# Designing an antibody Fv against HecA

The target is the bacterial hemolysin/hemagglutinin-like protein HecA, possibly a single domain of it: MKEMAAKVAKKNGWKEVDKDIKSKNVGRKIYTDGKNYYSLDTQHGRFEMQNKRGKHQGEIDMDLNKITNKPADKSGRHDINVK

The starting antibody Fv is: VH: DVQLQESGPSLVKPSQTLSLTCSVTGDSITNTNWSWIRKFPGNRLEYMGYVNLFGVTYYNPSLKSRISITRDTSKNQYYLDLNSVTTEDTATYYCANGRLSYWGQGTLVTVSA VL: DIVLTQSPATLSVTPGNSVSLSCRASQSIDNDLHWYQQKSHESPRLLIKAASTRMSGIPSRFSGSGSGTDFTLSINSVETEDFGMYFCQQYYEAPRTFGGGTKLEIK

Here is the predicted structure of the unmutated complex.
């Protein structure tokens, strides 16, 4: 799963987040395109997308297609900490 | 089935902005990535960039900020702007889905004084 | 950028004969190599994805092989409808790049 995620990041020019953000989100594999964040859901093999402020926006599969009925989760459960 | 159709002017003068529209039917442009590709005289293909399902863009570094890809989800259309064109930008321009499995018919754009 | 070199540039063949088209990558791209056909006045058509997976509706006479840096598209018993351009394309690493193409023409 993590190897597949690294390949998706390379295909799309995403970089792994810096150590500061990584340390604030222990146990999460997170990539960035410089504007948004993509955190790996290892259980389901998909990405959760967060905006620049770390707020969850939805889920996408490994081909970057929308996952139907997975809208932004306003509970904060799927947010990441970027401050 | 997904269908894509390019539209825009066929002749653009050097230093101007080349602007094209891709109209998509059979899928929402909010469901995946949507791409622009061009084919130069001599059959060289270049991947230009995409806009993703969240409206975030990727651009080929070869285009050095000359490129802008935008979309209008209410019209189910996405757009290409290529600034400061030269005769070397003469090409057939294609829109395509993210996996490049559905392509428009292509539109030839000639850059000439 | 990953460079894809296709050879030969032009391949002349009599219908009924078999051919192989080569695509070589400037670095390993695992199996993330894709083949397209483009006939005159048409858009490119995806034939083979991931080096060897034939797309739905593509005749079984088309097959792809290879991994790493050396890839081949094979056409067994070429038919008249097969003439045109063939491009390889990698999606291993951004930016996506295409090979220079092989023109398949009647001998």
């Amino acid at each position: 799963m993590k190897e597949m995620a690294a390949k998706v990041a390379k295909k799309n020019g995403w970089k792994e987040v810096d150590k500061d953000i990584k340390s604030k989100n222990v146990g999460r594999k997170i990539y960035t395109d410089g504007k948004n964040y993509y955190s790996l859901d290892t259980q389901h093999g998909r990405f959760e997308m967060q905006n620049k402020r770390g707020k969850h926006q939805g889920e996408i599969d490994m081909d970057l297609n929308k996952i139907t009925n997975k809208p932004a989760d306003k509970s904060g459960r799927h947010d990441i900490n970027v401050k | 089935d997904v269908q894509l159709q390019e539209s825009g002017p066929s002749l653009v003068k050097p230093s101007q902005t080349l602007s094209l529209t891709c109209s998509v039917t059979g899928d929402s442009i909010t469901n995946t990535n949507w791409s622009w590709i061009r084919k130069f005289p001599g059959n060289r293909l270049e991947y230009m960039g995409y806009v993703n399902l969240f409206g975030v863009t990727y651009y080929n570094p070869s285009l050095k900020s000359r490129i802008s890809i935008t979309r209008d989800t209410s019209k189910n259309q996405y757009y290409l702007d290529l600034n400061s064109v030269t005769t070397e930008d003469t090409a057939t321009y294609y829109c395509a889905n993210g996996r490049l499995s559905y392509w428009g018919q292509g539109t030839l754009v000639t850059v000439s004084a | 950028d990953i460079v894809l070199t296709q050879s030969p540039a032009t391949l002349s063949v009599t219908p009924g004969n078999s051919v192989s088209l080569s695509c070589r990558a400037s670095q390993s791209i695992d199996n993330d190599l894709h083949w397209y056909q483009q006939k005159s006045h048409e858009s490119p058509r995806l034939l083979i994805k991931a080096a060897s997976t034939r797309m739905s509706g593509i005749p079984s006479r088309f097959s792809g092989s290879g991994s790493g840096t050396d890839f081949t598209l094979s056409i067994n018993s070429v038919e008249t409808e097969d003439f045109g351009m063939y491009f390889c394309q990698q999606y291993y690493e951004a930016p996506r790049t295409f090979g220079g193409g092989t023109k398949l023409e009647i001998k």

Numbering is sequential along each chain and follows no antibody scheme. The light chain meets a target helix carrying Lys7, Lys10 and Lys11. The heavy chain reaches the target's helical Asn12, its strand residues Met49, Gln57 and Ile60, and its Asp63–Lys66 loop.

All structures and binding changes here are computed predictions, not observations. Each mutant is built on and compared with the reference, the best design so far.

## The lysine helix and its heavy-chain neighbors

The first mutant combines heavy-chain T32Y with light-chain Y92L. The threonine hydrogen-bonds to target Asn65, while the tyrosine hydrogen-bonds to and rests against target Lys10. The mutant scores below the reference. It cannot be placed reliably on the target, so its contacts are unknown.

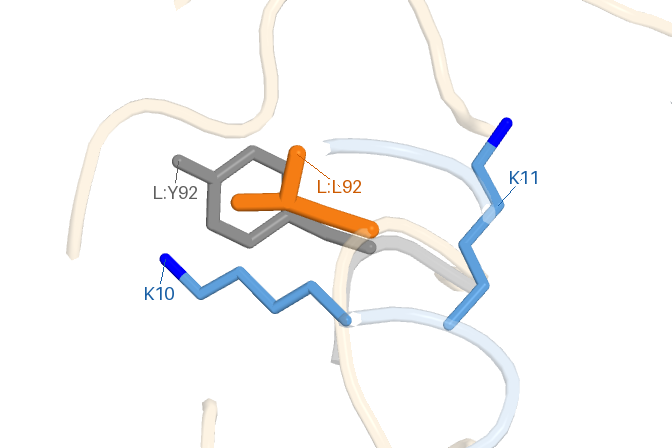
Light-chain Y92L beside target Lys10 and Lys11, with the old side chain gray, the new one orange and target residues blue. The close-ups each come from a single predicted structure, whose polar contacts are dashed; some don't hold up in repeat predictions, and the text doesn't count them.

Heavy-chain T32S changes the same partner of target Asn65, and light-chain Y91T replaces a residue holding target Lys11 through packing and a backbone hydrogen bond. The pair is predicted to be harmful. No dependable pose emerges, though both smaller side chains may offer too little surface.

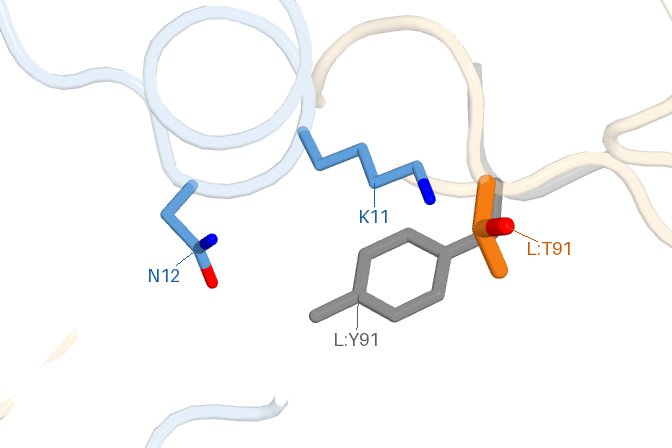
Light-chain Y91T near target Lys11 and Asn12.

Heavy-chain T32W and light-chain Y91W and Y92W put tryptophan at positions contacting target Asn65, Lys11 and Lys10, respectively. This mutant is inferior by the score. Its placement is uncertain, so crowding by the larger rings is only a guess.

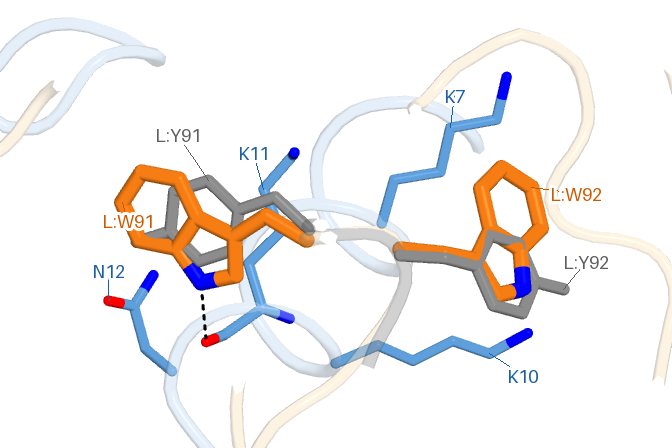
Light-chain Y91W and Y92W with target Lys7, Lys10, Lys11 and Asn12.

Heavy-chain Y58W alters a residue that grazes target Asn12, and light-chain D32R replaces the salt-bridge partner of target Lys11. Together they score below the reference. The complex is not confidently modelled, but a positive charge facing lysine is a plausible liability.

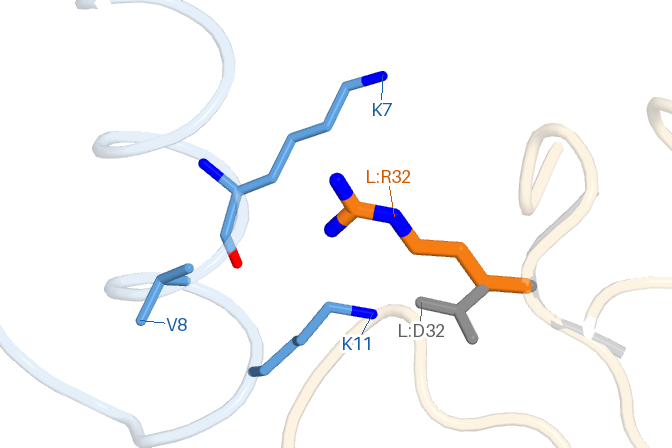
Light-chain D32R, laid onto the reference pose, with target Lys7, Val8 and Lys11.

Heavy-chain Y50L and light-chain Y91Q replace tyrosines that hydrogen-bond to target Asn12 and lie against target Lys11, respectively. The predicted effect is harmful. Without a trustworthy pose, the cost cannot be traced to either ring.

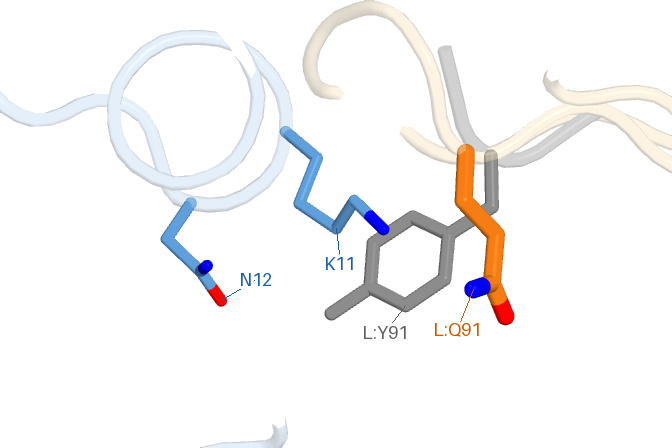
Light-chain Y91Q next to target Lys11 and Asn12.

## The strand surface and the Asp63–Lys66 loop

Heavy-chain Y50F removes the hydroxyl that bonds to target Asn12, and heavy-chain F54M replaces a ring lying on target Met49, Gln57 and Ile60. The mutant scores above the starting design and becomes the reference.

The new phenylalanine only brushes target Asn12, while the methionine meets target Asn36, Met49 and Gln57. Heavy-chain Leu53 gains target Met49, and heavy-chain Val56 gains target Asp33 and Lys35. Flexible methionine may let CDR-H2 settle more broadly, although neither mutation is tested alone.

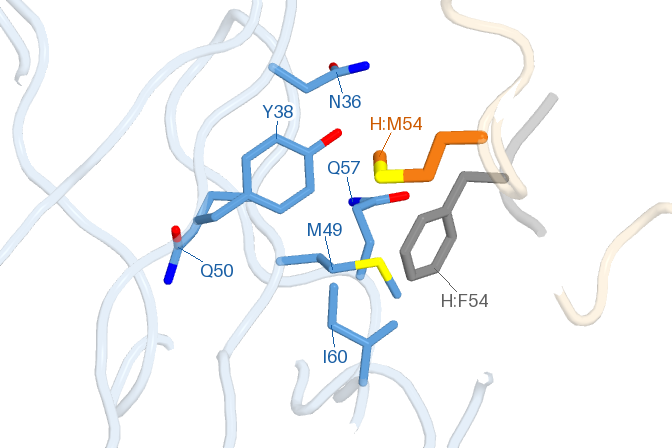
Heavy-chain F54M among target Asn36, Met49, Gln57 and Ile60.

Heavy-chain N31E and T32E change residues that make a backbone hydrogen bond with target Lys66 and a hydrogen bond to target Asn65. The result is far inferior by the score. No reliable pose is found; adjacent glutamates might be too long here, or repelled by target Asp63.

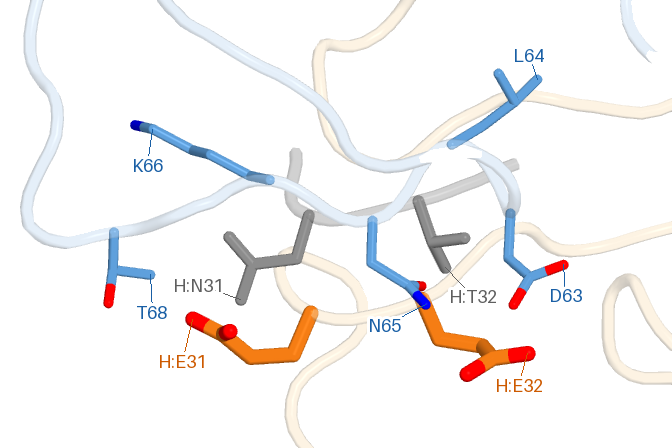
Heavy-chain N31E and T32E beside target Asp63, Asn65 and Lys66.

Heavy-chain T32L and R99Y replace the hydrogen-bond partner of target Asn65 and the salt-bridge partner of target Asp63. This mutant scores far below the reference. Its geometry is unresolved, but neither new side chain can reproduce the old interaction, which may explain the drop.

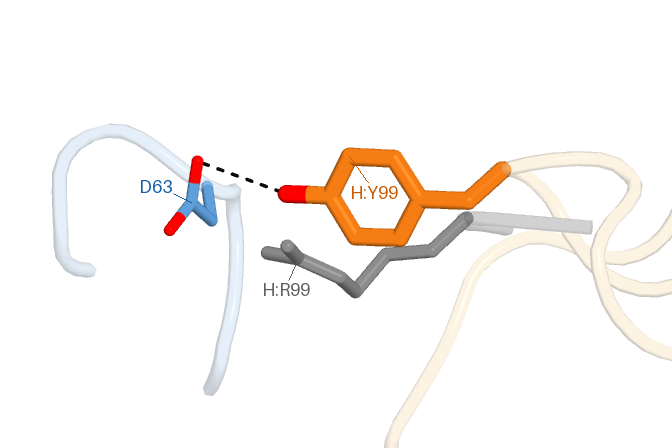
Heavy-chain R99Y with target Asp63.

## CDR-L3 and the heavy-chain loops

Light-chain Y91F and Y92M change the tyrosines resting on target Lys11 and Lys10. They are predicted to be harmless, scoring about level with the reference, and are not carried forward. The phenylalanine keeps the packing and backbone bond to target Lys11, suggesting that the hydroxyl is dispensable here. The methionine only skims both lysines.

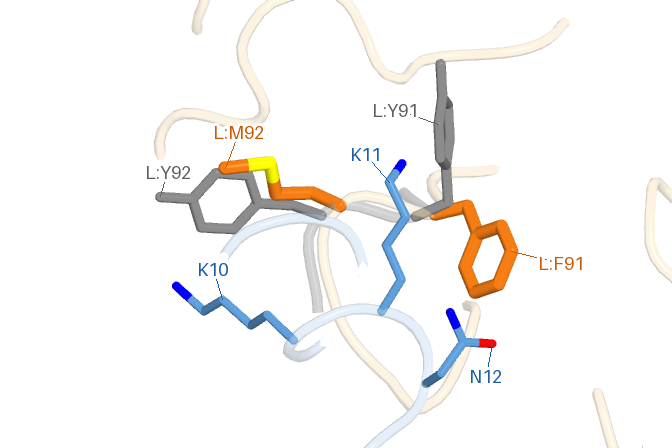
Light-chain Y91F and Y92M with target Lys10, Lys11 and Asn12.

Heavy-chain N31D, V56A and R99K alter, in turn, the backbone partner of target Lys66, a valine against target Asp33 and Lys35, and the arginine paired with target Asp63. The combination is predicted to be helpful and becomes the reference.

Aspartate keeps the backbone bond, alanine retains only target Lys35, and lysine both salt-bridges and packs with target Asp63. Heavy-chain Tyr58 gains contact with target Gly13. A short acid near target Lys66 may add favorable charge, but the contributions cannot be separated.

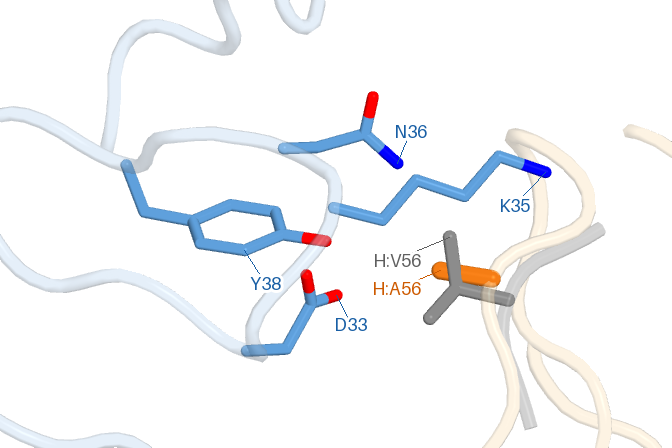
Heavy-chain V56A near target Asp33, Lys35, Asn36 and Tyr38.

Heavy-chain L53Y and Y58R come with light-chain Y92F. The leucine touches target Met49, Ile60 and Lys66, the heavy-chain tyrosine touches target Gly13, and the light-chain tyrosine packs and hydrogen-bonds with target Lys10. The set is predicted to be very harmful. With no credible placement, contacts cannot identify the cause.

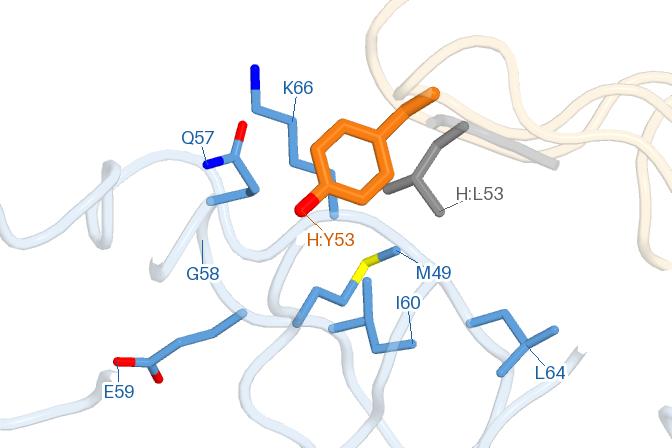
Heavy-chain L53Y among target Met49, Gln57, Ile60 and Lys66.

Heavy-chain G55F adds a ring where glycine scarcely reaches target Lys35, while light-chain Y91I and Y92F change the partners of target Lys11 and Lys10. The mutant scores below the reference.

Heavy-chain Phe55 and Met54 gain backbone hydrogen bonds to target Lys35 and Asn36. However, light-chain Ile91 nearly loses target Lys11, and light-chain Phe92 meets target Lys10 without a hydrogen bond. Losses at the helix probably outweigh the gains.

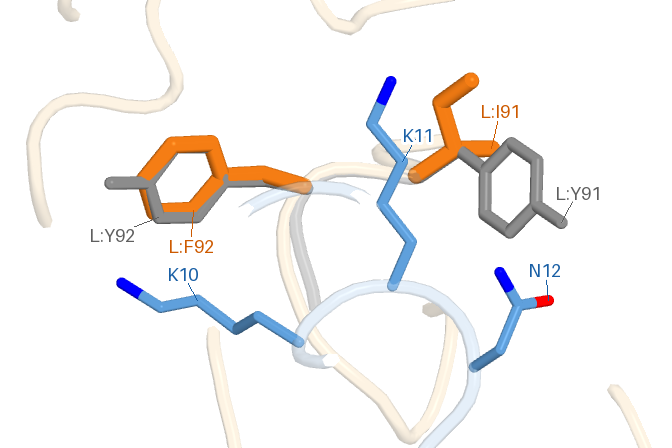
Light-chain Y91I and Y92F beside target Lys10, Lys11 and Asn12.

## CDR-H2 and the surface around target Leu64

Heavy-chain N33H and N52M replace one asparagine lying against target Leu64 and another hydrogen-bonded to target Tyr38. Superior by the score, this mutant becomes the reference.

Histidine stays on target Leu64, and methionine reaches target Trp14 and Asp33. Heavy-chain Leu53 trades target Met49 for Leu64, heavy-chain Ala56 gains target Asp33, and light-chain Arg96 hydrogen-bonds to target Asn12. Broader nonpolar packing may more than repay the lost bond.

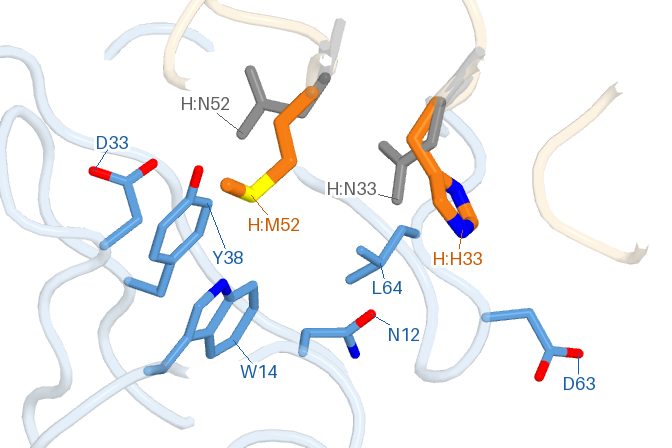
Heavy-chain N52M and N33H with target Trp14, Asp33, Tyr38 and Leu64.

Heavy-chain F50Y restores the hydroxyl on a ring now against target Asn12, and heavy-chain L53F enlarges a residue touching target Ile60, Leu64 and Lys66. The pair scores above the reference and is carried forward.

Tyrosine hydrogen-bonds to target Asn12 and packs against it and Leu64, while phenylalanine covers target Met49, Gln57, Gly58 and Lys66. Heavy-chain Met52 shifts from target Trp14 and Asp33 to Ile60 and Leu64, and heavy-chain Met54 from target Asn36 to Asn51. The loop appears to fit the hydrophobic patch more closely.

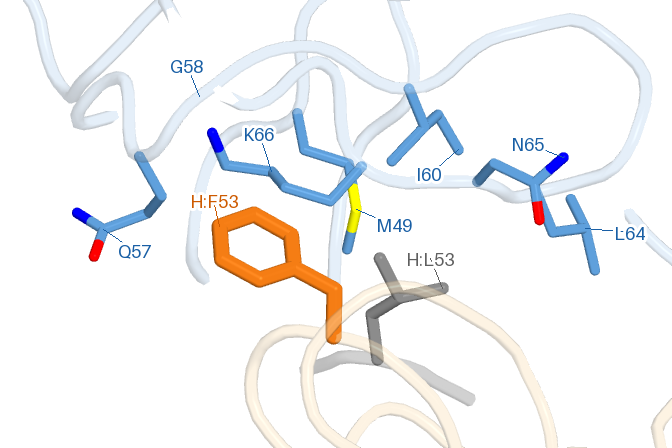
Heavy-chain L53F among target Met49, Gln57, Gly58 and Lys66.

Heavy-chain F53D replaces that ring over the target's strands, and light-chain D30Q replaces the salt-bridge partner of target Lys7. The mutant is inferior by the score. Aspartate finds no lasting contact, glutamine hardly reaches target Lys7, and the backbone of target Lys66 bonds to heavy-chain Thr32 instead of Asp31. Lost packing and lost charge pairing could both contribute.

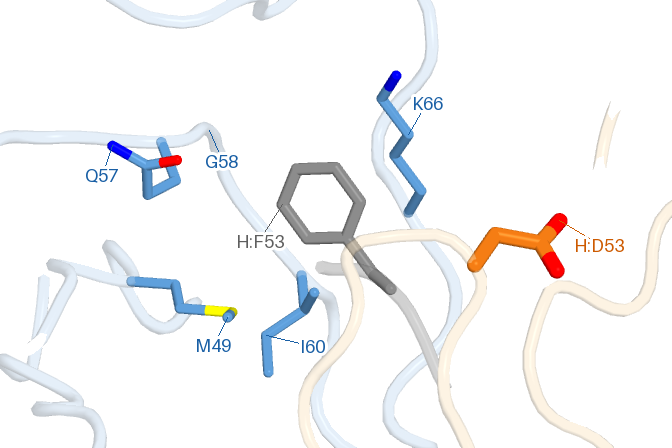
Heavy-chain F53D with target Met49, Gln57, Gly58, Ile60 and Lys66.

Heavy-chain M54Y and A56Y accompany light-chain Y92E. The methionine lies on target Met49, Asn51 and Gln57, the alanine makes only glancing contacts, and the tyrosine packs and hydrogen-bonds with target Lys10. The predicted effect is harmful.

Heavy-chain Tyr54 and Tyr56 both pack broadly and hydrogen-bond to the target backbone, at Gln57 and Gln50 respectively. Light-chain Glu92 salt-bridges to target Lys10. These gains do not explain the result, though heavy-chain Phe53 leaving target Gln57 and Gly58 suggests competition for space.

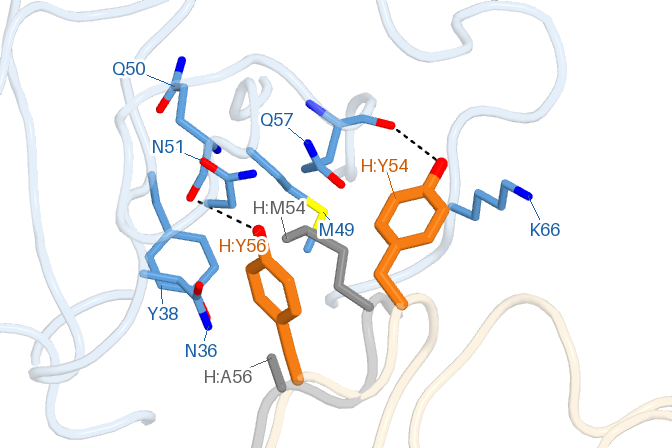
Heavy-chain M54Y and A56Y near target Asn36, Tyr38, Met49, Gln50 and Gln57.

Heavy-chain Y50M replaces the ring contacting target Asn12 and Leu64, and light-chain D32E lengthens the acid paired with target Lys11. This mutant scores below the reference. The salt bridge survives, but methionine keeps only target Leu64, and light-chain Tyr91 also loses a hydrogen bond to target Asn12. Reduced contact with that asparagine is the likely cost.

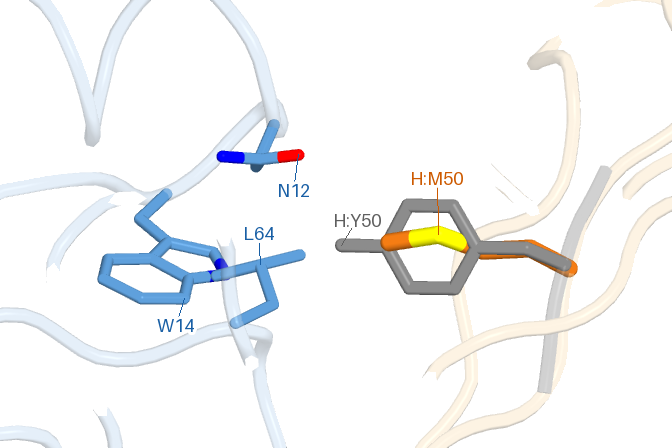
Heavy-chain Y50M beside target Asn12, Trp14 and Leu64.

## The whole interface

The best design carries heavy-chain N31D, N33H, N52M, L53F, F54M, V56A and R99K, with the light chain unchanged. It scores far above the start, and its interface is confidently predicted.

Its sequence is: VH: DVQLQESGPSLVKPSQTLSLTCSVTGDSITDTHWSWIRKFPGNRLEYMGYVMFMGATYYNPSLKSRISITRDTSKNQYYLDLNSVTTEDTATYYCANGKLSYWGQGTLVTVSA VL: DIVLTQSPATLSVTPGNSVSLSCRASQSIDNDLHWYQQKSHESPRLLIKAASTRMSGIPSRFSGSGSGTDFTLSINSVETEDFGMYFCQQYYEAPRTFGGGTKLEIK

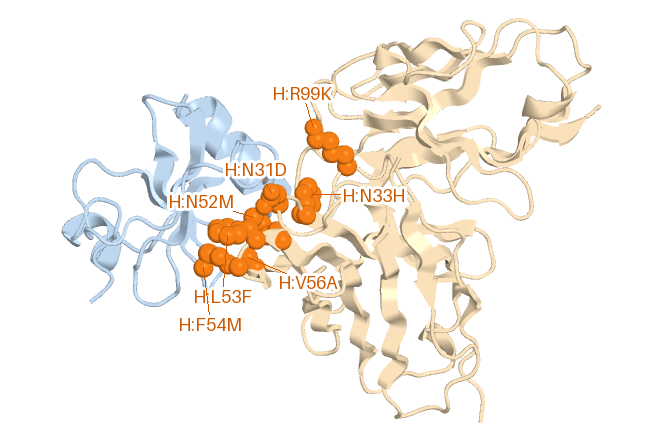
The final complex, with the target pale blue, the binder pale orange and side chains that differ from the start as orange spheres.

At the target's helix, the predictions favor acids at light-chain positions 30 and 32, facing target Lys7 and Lys11, and tyrosine or phenylalanine at light-chain 91. Light-chain Tyr92, Glu93 and the Ala94 backbone hold target Lys10, although methionine is tolerated at 92.

Over target Met49, Ile60 and Leu64, they favor a largely nonpolar surface of heavy-chain Met52, Phe53 and Met54, flanked by His33 and a small residue at 56. Heavy-chain 50 suits an aromatic ring, with tyrosine adding a bond to target Asn12. Along the target's loop, they favor heavy-chain Asp31 at Lys66, heavy-chain Thr32 at Asn65, and a positive heavy-chain 99 at Asp63.

The predictions argue against removing salt bridges, replacing heavy-chain Thr32, putting acid at heavy-chain 53, dropping the ring at heavy-chain 50 or light-chain 91, and adding rings at heavy-chain 54–56. Every mutant carries several mutations, so these preferences are inferred from combinations.